# Editing a Minibinder Against Planktothrix dTMP Kinase

The starting design is a 64-residue helical minibinder that rests its second and third helices on dTMP kinase from Planktothrix.

Target: MHKFIVIDGIDGSGKGTILTRLIEWLKINTKIKLYRTEEPFDKKTRKQLKETHFTPVRQLDLLILDLLIEDRREHCKFIIKPMLDCGFWVFCDRFTPSTLAYQGYGHGLDIPRIQRLNSEATEGLKPDLTIILDCFVENALSRKTEPLDCMESDRPFLERVRLGYLELAGQHGWTVIDANQSEDLVFEEIKKLIIPLIPEEDREYLKARLF

Starting design: MKLKRIFEEMEEVLEKLEDYDDDEIIEVVEYFQEAYQILKEKGEDDAADIILELFKEFVEEAKK

Co-folded model of the target and the binder:
């Protein structure tokens, strides 16, 4: 059965790097059809979000939520679901956890409302595995090479987001991985979560390739 | 002209569907999403509906 896998966490937690390693490893060791994507998915949405960065009011928070929800609706309808239907495993960098953590716990928007909006946008699409890469805010920020923007300089905000991810993971049964450890150790933990999802036929292929 | 080109490209894709590899399937799905959005932005709802029907046919054939 084709799998929908989400990796989420604060910026700097290593999501992109880990996904790159995972996809490359699966390409070498399995015959699974692989598709990588991310949210916000659409370039127009990313541009609109960038243009809203200078307006520090509650109305901006609600506008950002609406943009993210509509981007997710389009992403699910025209990309994620069709790719799954075509027999691909879909690996998504950020999904519903990001909006709950950032807009909910970070900005204080109503969690039940965000949950309803997510349910409407995803129309029954549920990840087979949701992984939260948990990283101390200071460690995540130390990985940045550019000057901090307004959100990145707001450490209390980022701490609410991080703790929000942890609270949500307990509520939803998402898997939390300590991303403060080395990338190699994080990757080994990711493989332990992925391998049981691989069909037996492909796992036998993997065993043969190891020896 | 741009609208006509989109339709011609989608029809050509459907004619050659059975020969598509994984990367080509990905390209079609991404192109369809972009084409649909362009048509909706231009207010070409009838044309967008036709593209959506062509895409549904593509997905059904690609399942095979």
């Amino acid at each position: 059965m084709h799998k929908f896998i989400v990796i989420d966490g604060i910026d700097g937690s290593g999501k992109g790097t880990i996904l790159t390693r995972l996809i490359e490893w699966l390409k070498i060791n399995t015959k699974i059809k692989l598709y990588r994507t991310e949210e916000p998915f659409d370039k127009k949405t990313r541009k609109q979000l960038k243009e809203t960065h200078f307006t520090p009011v509650r109305q901006l928070d609600l506008l950002i939520l609406d943009l993210l929800i509509e981007d997710r609706r389009e992403h699910c309808k025209f990309i994620i679901k069709p790719m799954l239907d075509c027999g691909f495993w879909v690996f998504c960098d950020r999904f519903t956890p990001s909006t709950l953590a950032y807009q909910g716990y970070g900005h204080g928007l109503d969690i039940p409302r965000i949950q309803r909006l997510n349910s409407e946008a995803t129309e029954g699409l549920k990840p087979d595995l949701t992984i939260i890469l948990d990283c101390f805010v200071e460690n995540a920020l130390s990985r940045k090479t550019e000057p901090l923007d307004c959100m990145e300089s707001d450490r209390p905000f980022l701490e609410r987001v991080r703790l929000g991810y942890l609270e949500l993971a307990g509520q939803h049964g998402w898997t939390v991985i300590d991303a403060n450890q080395s990338e190699d150790l994080v990757f080994e933990e990711i493989k332990k979560l992925i391998i049981p999802l691989i069909p037996e036929e492909d796992r036998e292929y993997l065993k043969a390739r190891l020896f | 002209m741009k609208l006509k080109r989109i339709f011609e490209e989608m029809e050509e894709v459907l004619e050659k569907l059975e020969d598509y590899d994984d990367d080509e399937i990905i390209e079609v799905v991404e192109y369809f999403q972009e084409a649909y959005q362009i048509l909706k932005e231009k207010g070409e709802d009838d044309a967008a509906d036709i593209i959506l029907e062509l895409f549904k046919e593509f997905v059904e054939e690609a399942k095979k």

The binder's I25, I26, V29, Q33, Y36, L52, F55 and V59 cover a largely hydrophobic patch, formed by the target's helical F78, I79, P82, M83 and C86, its strand residue Y35, and its loop residues F41 and F88. Nearby, the binder's D22 and E41 form salt bridges with the target's K33 and K44, respectively. All structures and binding effects described here are computed, not measured.

Each candidate is made from the current lead, initially the starting design, and compared with it.

## 1. D22N and F32Y

When it comes to D22N and F32Y, predicted binding gets worse. The binder's N22, on helix 2, still touches the target's K33 and F88, but its neutral amide cannot keep the salt bridge. That loss is the likelier cause, since position 32 makes no lasting target contact in either form.

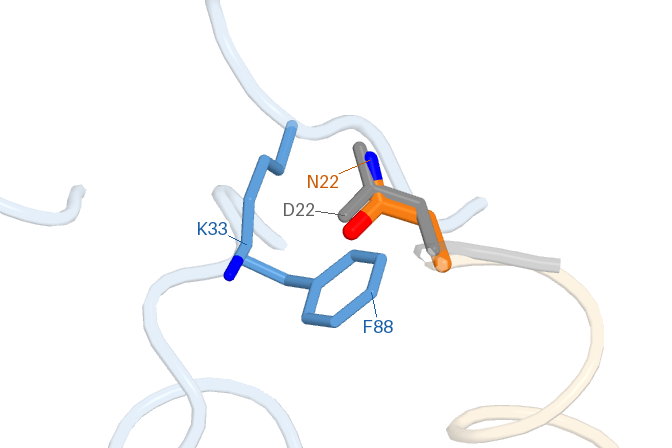
D22N beside the target's K33 and F88, with the old side chain gray, the new one orange and target residues blue. Only one of the repeated predictions is pictured each time, with dashes for its possible hydrogen bonds; some don't hold up in repeat predictions, and the text doesn't count them.

## 2. D22M and I26V

The pair under evaluation is D22M and I26V, and the result is a far looser predicted binder than the current lead. No reliable bound structure emerges. Methionine removes the charge facing the target's K33, while valine shortens the side chain against its Y35, M83 and F88; their effects cannot be separated here.

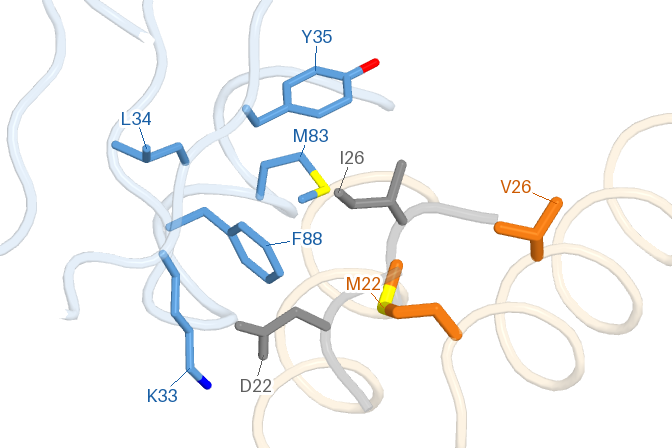
D22M and I26V, laid onto the earlier design's pose, near the target's K33, Y35, M83 and F88.

## 3. Q37F

One edit is made, Q37F, and the computed outcome is essentially no change. On helix 2, glutamine only grazes the target's E74, whereas phenylalanine lies against both E74 and F78. The extra contact brings no evident gain, and the edit is not kept.

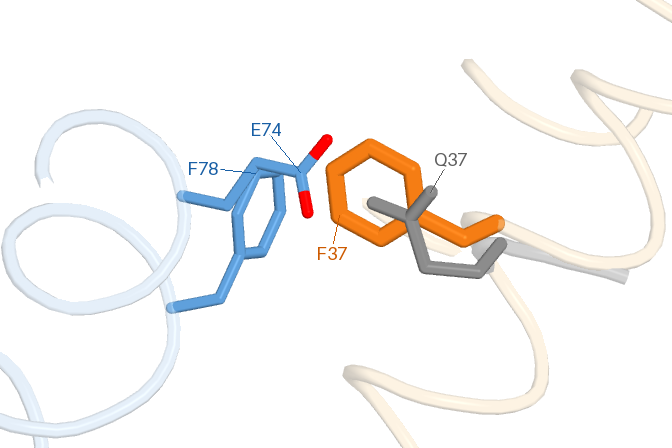
Q37F beside the target's E74 and F78.

## 4. Q37E and A62P

With Q37E and A62P, modelled binding weakens. The binder's placement becomes uncertain. Glutamate may be repelled by the target's E74, and proline, replacing an alanine that brushes the target's C86, may distort the end of helix 3.

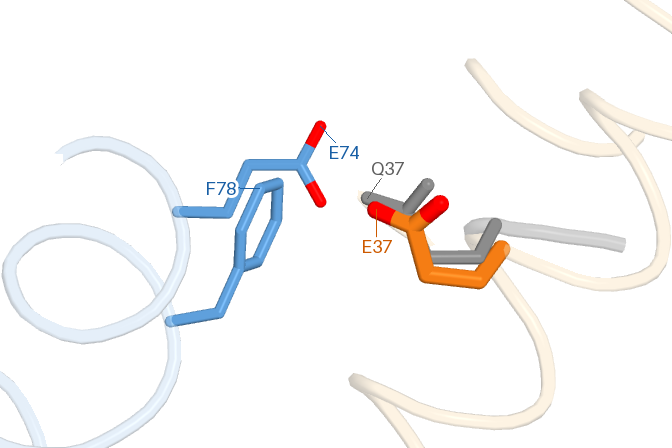
Q37E near the target's E74 and F78.

## 5. I26V and E41D

Here I26V and E41D are evaluated, giving a looser predicted binder than the current lead. V26 still meets the target's Y35, M83 and F88, the binder's D41 keeps the salt bridge to K44, and its L52 gains contact with the target's K77. Both new side chains are shorter, but the contacts do not explain the decline.

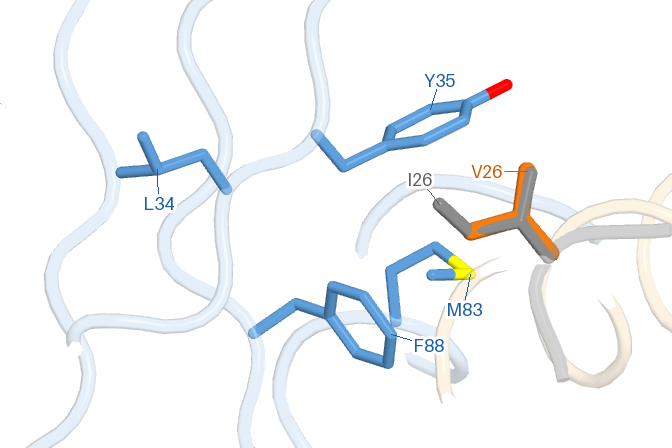
I26V among the target's L34, Y35, M83 and F88.

## 6. K63I

The edit is K63I, and the computed outcome is a steep decline. The lysine at the end of helix 3 lies against the target's D85; with isoleucine, the complex cannot be modelled reliably. A flexible, positive side chain plausibly suits this acidic spot better than a branched hydrocarbon.

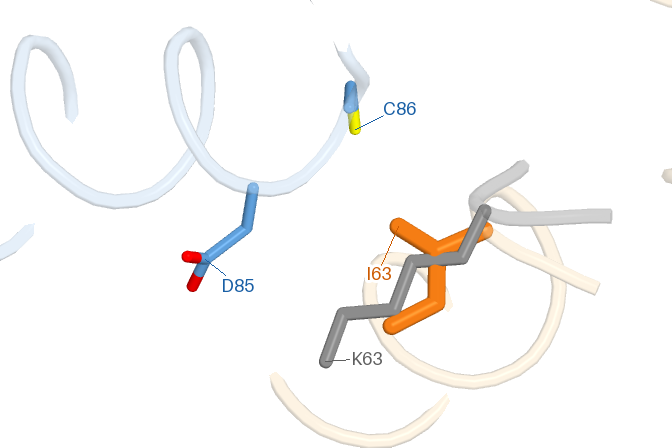
K63I near the target's D85 and C86.

## 7. E30L

As for E30L, predicted binding stays about where it was. The helix 2 glutamate's hydrogen bond to the target's Y35 gives way to leucine contact with the target's F41, which the binder's Q33 stops touching. The hydrogen bond appears replaceable, but the lead is unchanged.

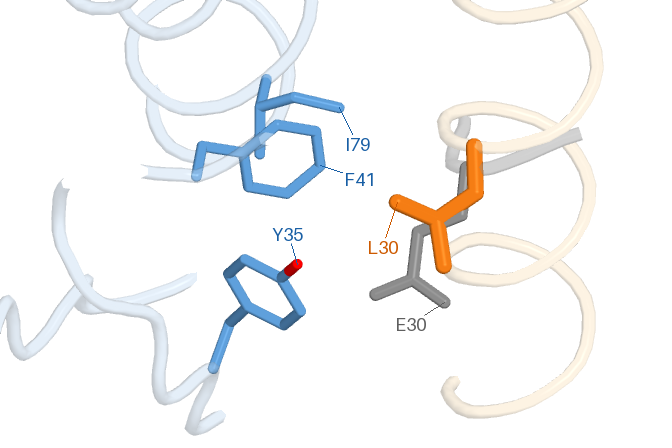
E30L near the target's Y35, F41 and I79.

## 8. D22E and I26N

Evaluating D22E with I26N yields a much looser predicted binder than the current lead. No dependable pose is found. Glutamate preserves the charge facing the target's K33, so suspicion falls more on the polar asparagine amid its Y35, M83 and F88, though neither edit is isolated.

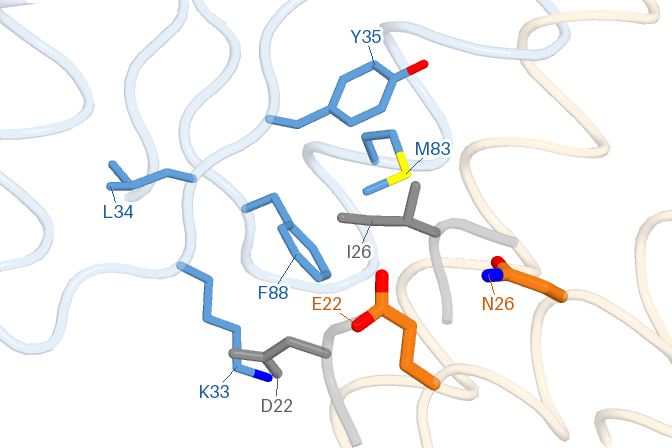
D22E and I26N, laid onto the earlier design's pose, near the target's K33, Y35, M83 and F88.

## 9. E30K and E41A

The binder receives E30K and E41A, and the modelled outcome is a decline. Its position on the target is unresolved. The edits remove the glutamates that hydrogen-bond to the target's Y35 and pair with its K44. Since E30L is tolerated, the lost salt bridge or the added positive charge seems more likely responsible.

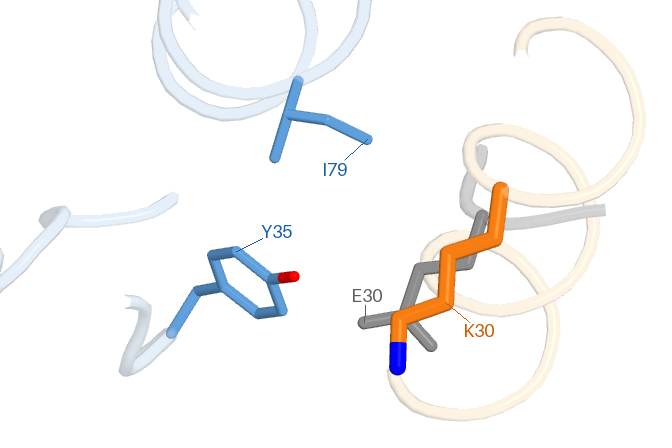
E30K near the target's Y35 and I79.

## 10. I26L

When it comes to I26L, predicted binding gets far worse. No trustworthy complex is obtained, although leucine matches isoleucine in size and hydrophobicity. The site formed by the target's Y35, M83 and F88 may favor branching next to the backbone, which isoleucine and valine share.

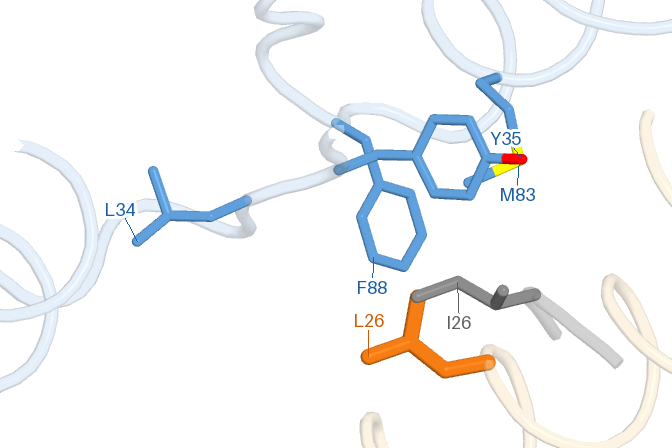
I26L among the target's L34, Y35, M83 and F88.

## 11. V29A and L52I

The next candidate, V29A with L52I, is predicted to bind far more loosely than the current lead. Its pose is uncertain. Alanine withdraws bulk from the target's I79 and M83, while isoleucine reshapes the helix 3 contact with its F78. Either could loosen the center of the interface.

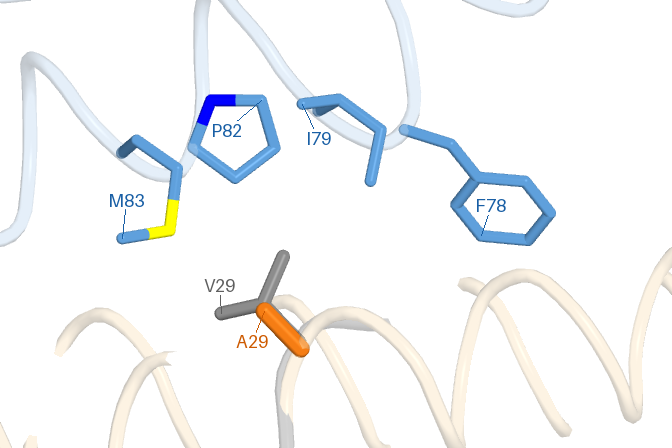
V29A near the target's F78, I79, P82 and M83.

## 12. I26A and Q37E

Two edits are made, I26A and Q37E, and the computed outcome is a large decline. The binder has no well-defined placement. Alanine probably leaves a gap against the target's Y35, M83 and F88, and glutamate puts a like charge near its E74.

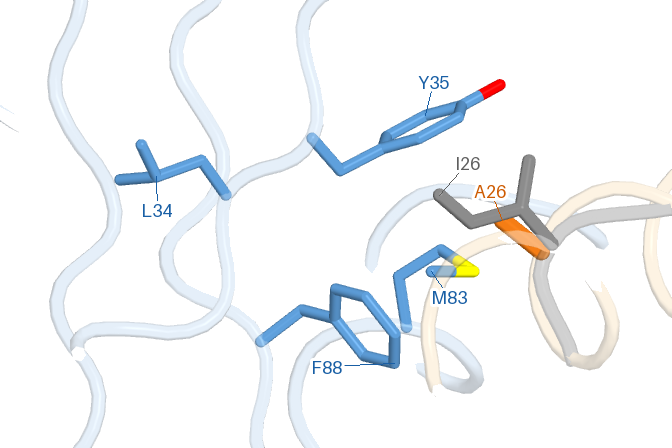
I26A, laid onto the earlier design's pose, near the target's L34, Y35, M83 and F88.

## 13. V59T and K63Y

With V59T and K63Y, predicted binding weakens. The new contacts cannot be established with confidence. Threonine brings a hydroxyl to a nonpolar contact with the target's C86, and tyrosine removes the positive charge beside its D85; either may contribute.

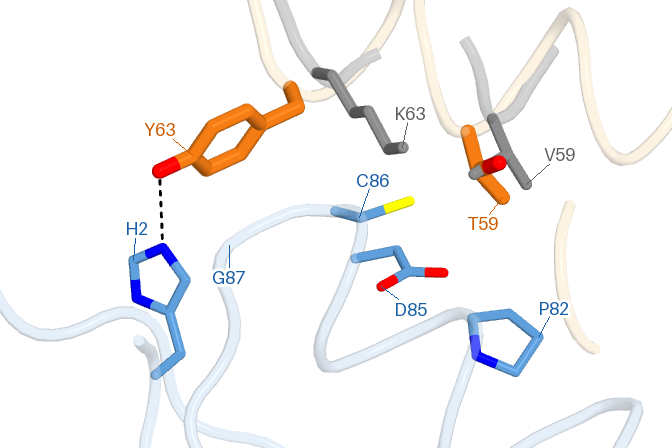
V59T and K63Y near the target's P82, D85 and C86.

## 14. Q33H and L52Y

Under evaluation are Q33H and L52Y, and the result is a tighter predicted binder than the current lead. The binder's H33 keeps glutamine's contacts with the target's F41 and F78, gives up I79, and adds a hydrogen bond to E74. The binder's Y52 retains leucine's contact with F78 and also reaches the target's K77. Rings with polar groups plausibly suit this border between aromatic and charged residues, though the credit cannot be divided. Both edits are carried forward.

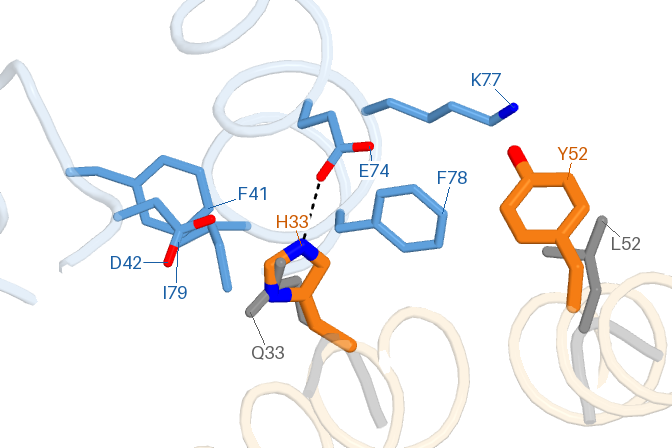
Q33H and L52Y near the target's F41, E74, K77, F78 and I79.

## 15. E30F and Y36W

The binder receives E30F and Y36W, and the computed outcome is an improvement. F30 trades the hydrogen bond to the target's Y35 for packing against its Y35, F41 and I79, while the binder's H33 loses touch with F41. W36 spans the target's E74 and F78, where tyrosine meets only F78. Broader coverage by these helix 2 rings may explain the gain, and both enter the current lead.

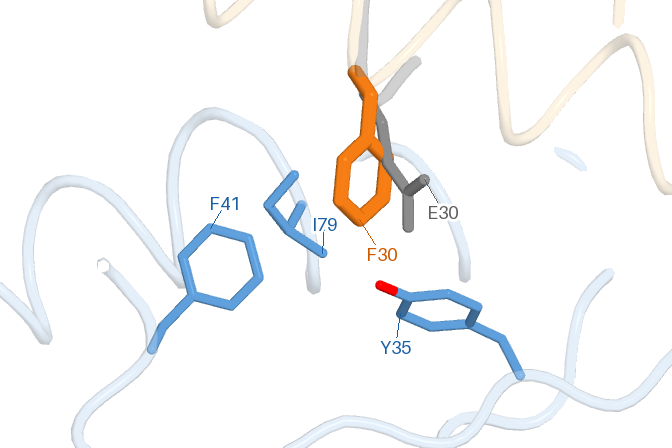
E30F among the target's Y35, F41 and I79.

## 16. I26V and A62S

As for I26V and A62S, modelled binding stays about the same. Valine preserves the contacts with the target's Y35, M83 and F88, and serine, like alanine, only skims its C86. Valine thus seems tolerable at position 26 in this background, but neither edit is kept.

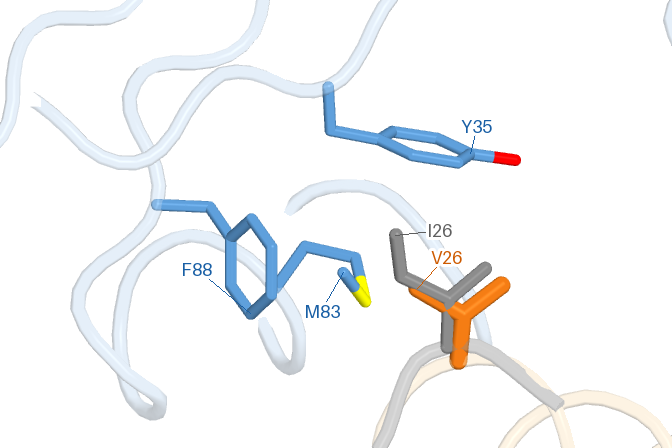
I26V beside the target's Y35, M83 and F88.

## 17. W36Y and F55H

Evaluating W36Y with F55H gives a looser predicted binder than the current lead. Restoring tyrosine forfeits the contact with the target's E74. On helix 3, H55 keeps phenylalanine's contacts with the target's F78 and P82 and adds a hydrogen bond to the F78 backbone, while the binder's I25 leaves the target's F88. The new bond apparently fails to offset the smaller or more polar rings.

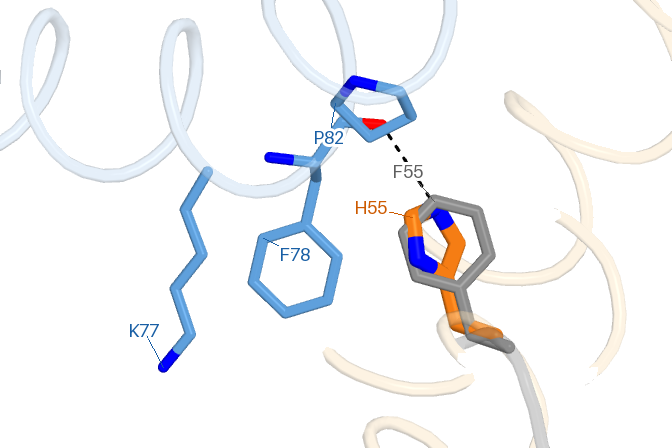
F55H near the target's K77, F78 and P82.

## 18. V29F

A single edit is made, V29F, and the predicted outcome is an improvement. In the current lead, valine touches only the target's M83; phenylalanine also reaches P82, and the binder's H33 regains the target's F41. The binder's I25 loses contact with the target's C86 and F88, and D22 stops packing against K33. Filling the center seems to outweigh these peripheral losses, and the edit is kept.

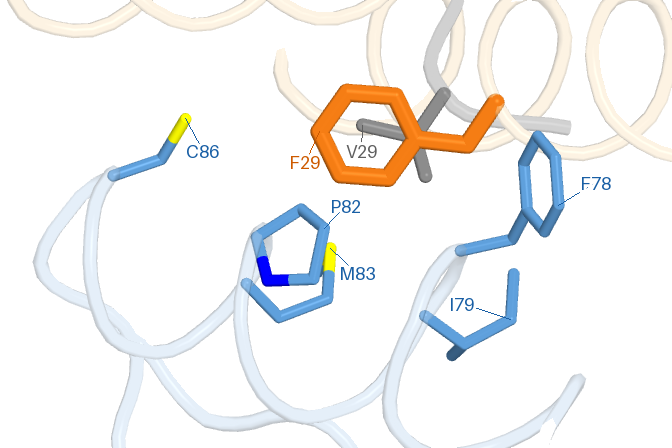
V29F near the target's F78, I79, P82, M83 and C86.

## The resulting design

The best design carries V29F, E30F, Q33H, Y36W and L52Y. It is predicted to bind far better than the starting design, with a confidently modelled interface.

Final design: MKLKRIFEEMEEVLEKLEDYDDDEIIEVFFYFHEAWQILKEKGEDDAADIIYELFKEFVEEAKK

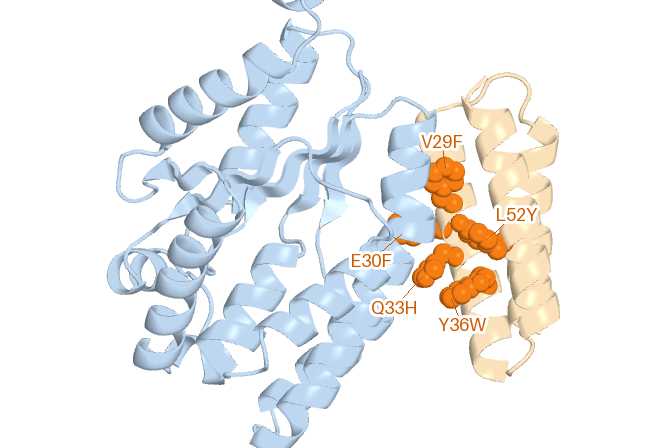
The final complex, with the target pale blue, the binder pale orange and side chains that differ from the start as orange spheres.

## What the target wants from a binder

The predictions favor broad aromatic coverage of the target's hydrophobic patch. The binder's F29 covers P82 and M83, its F30 covers F41 and I79, and its H33, W36, Y52 and F55 surround F78. Among these, only F29 is shown to help on its own. Binder position 26, against the target's Y35 and M83, favors isoleucine, with valine sometimes tolerated.

Around the patch, the predictions favor complementary polar groups. The binder's D22 and E41 pair with the target's K33 and K44, and its K63 lies by the target's D85. The target's E74 takes hydrogen bonds from the binder's H33 and Q37, the latter also bonding to the target's D42.

The clearest things to avoid are leucine at binder position 26 and isoleucine at 63. Paired edits argue more tentatively against alanine or asparagine at 26, alanine at 29, glutamate at 37, proline at 62, and removing the acidic side chains at 22 and 41.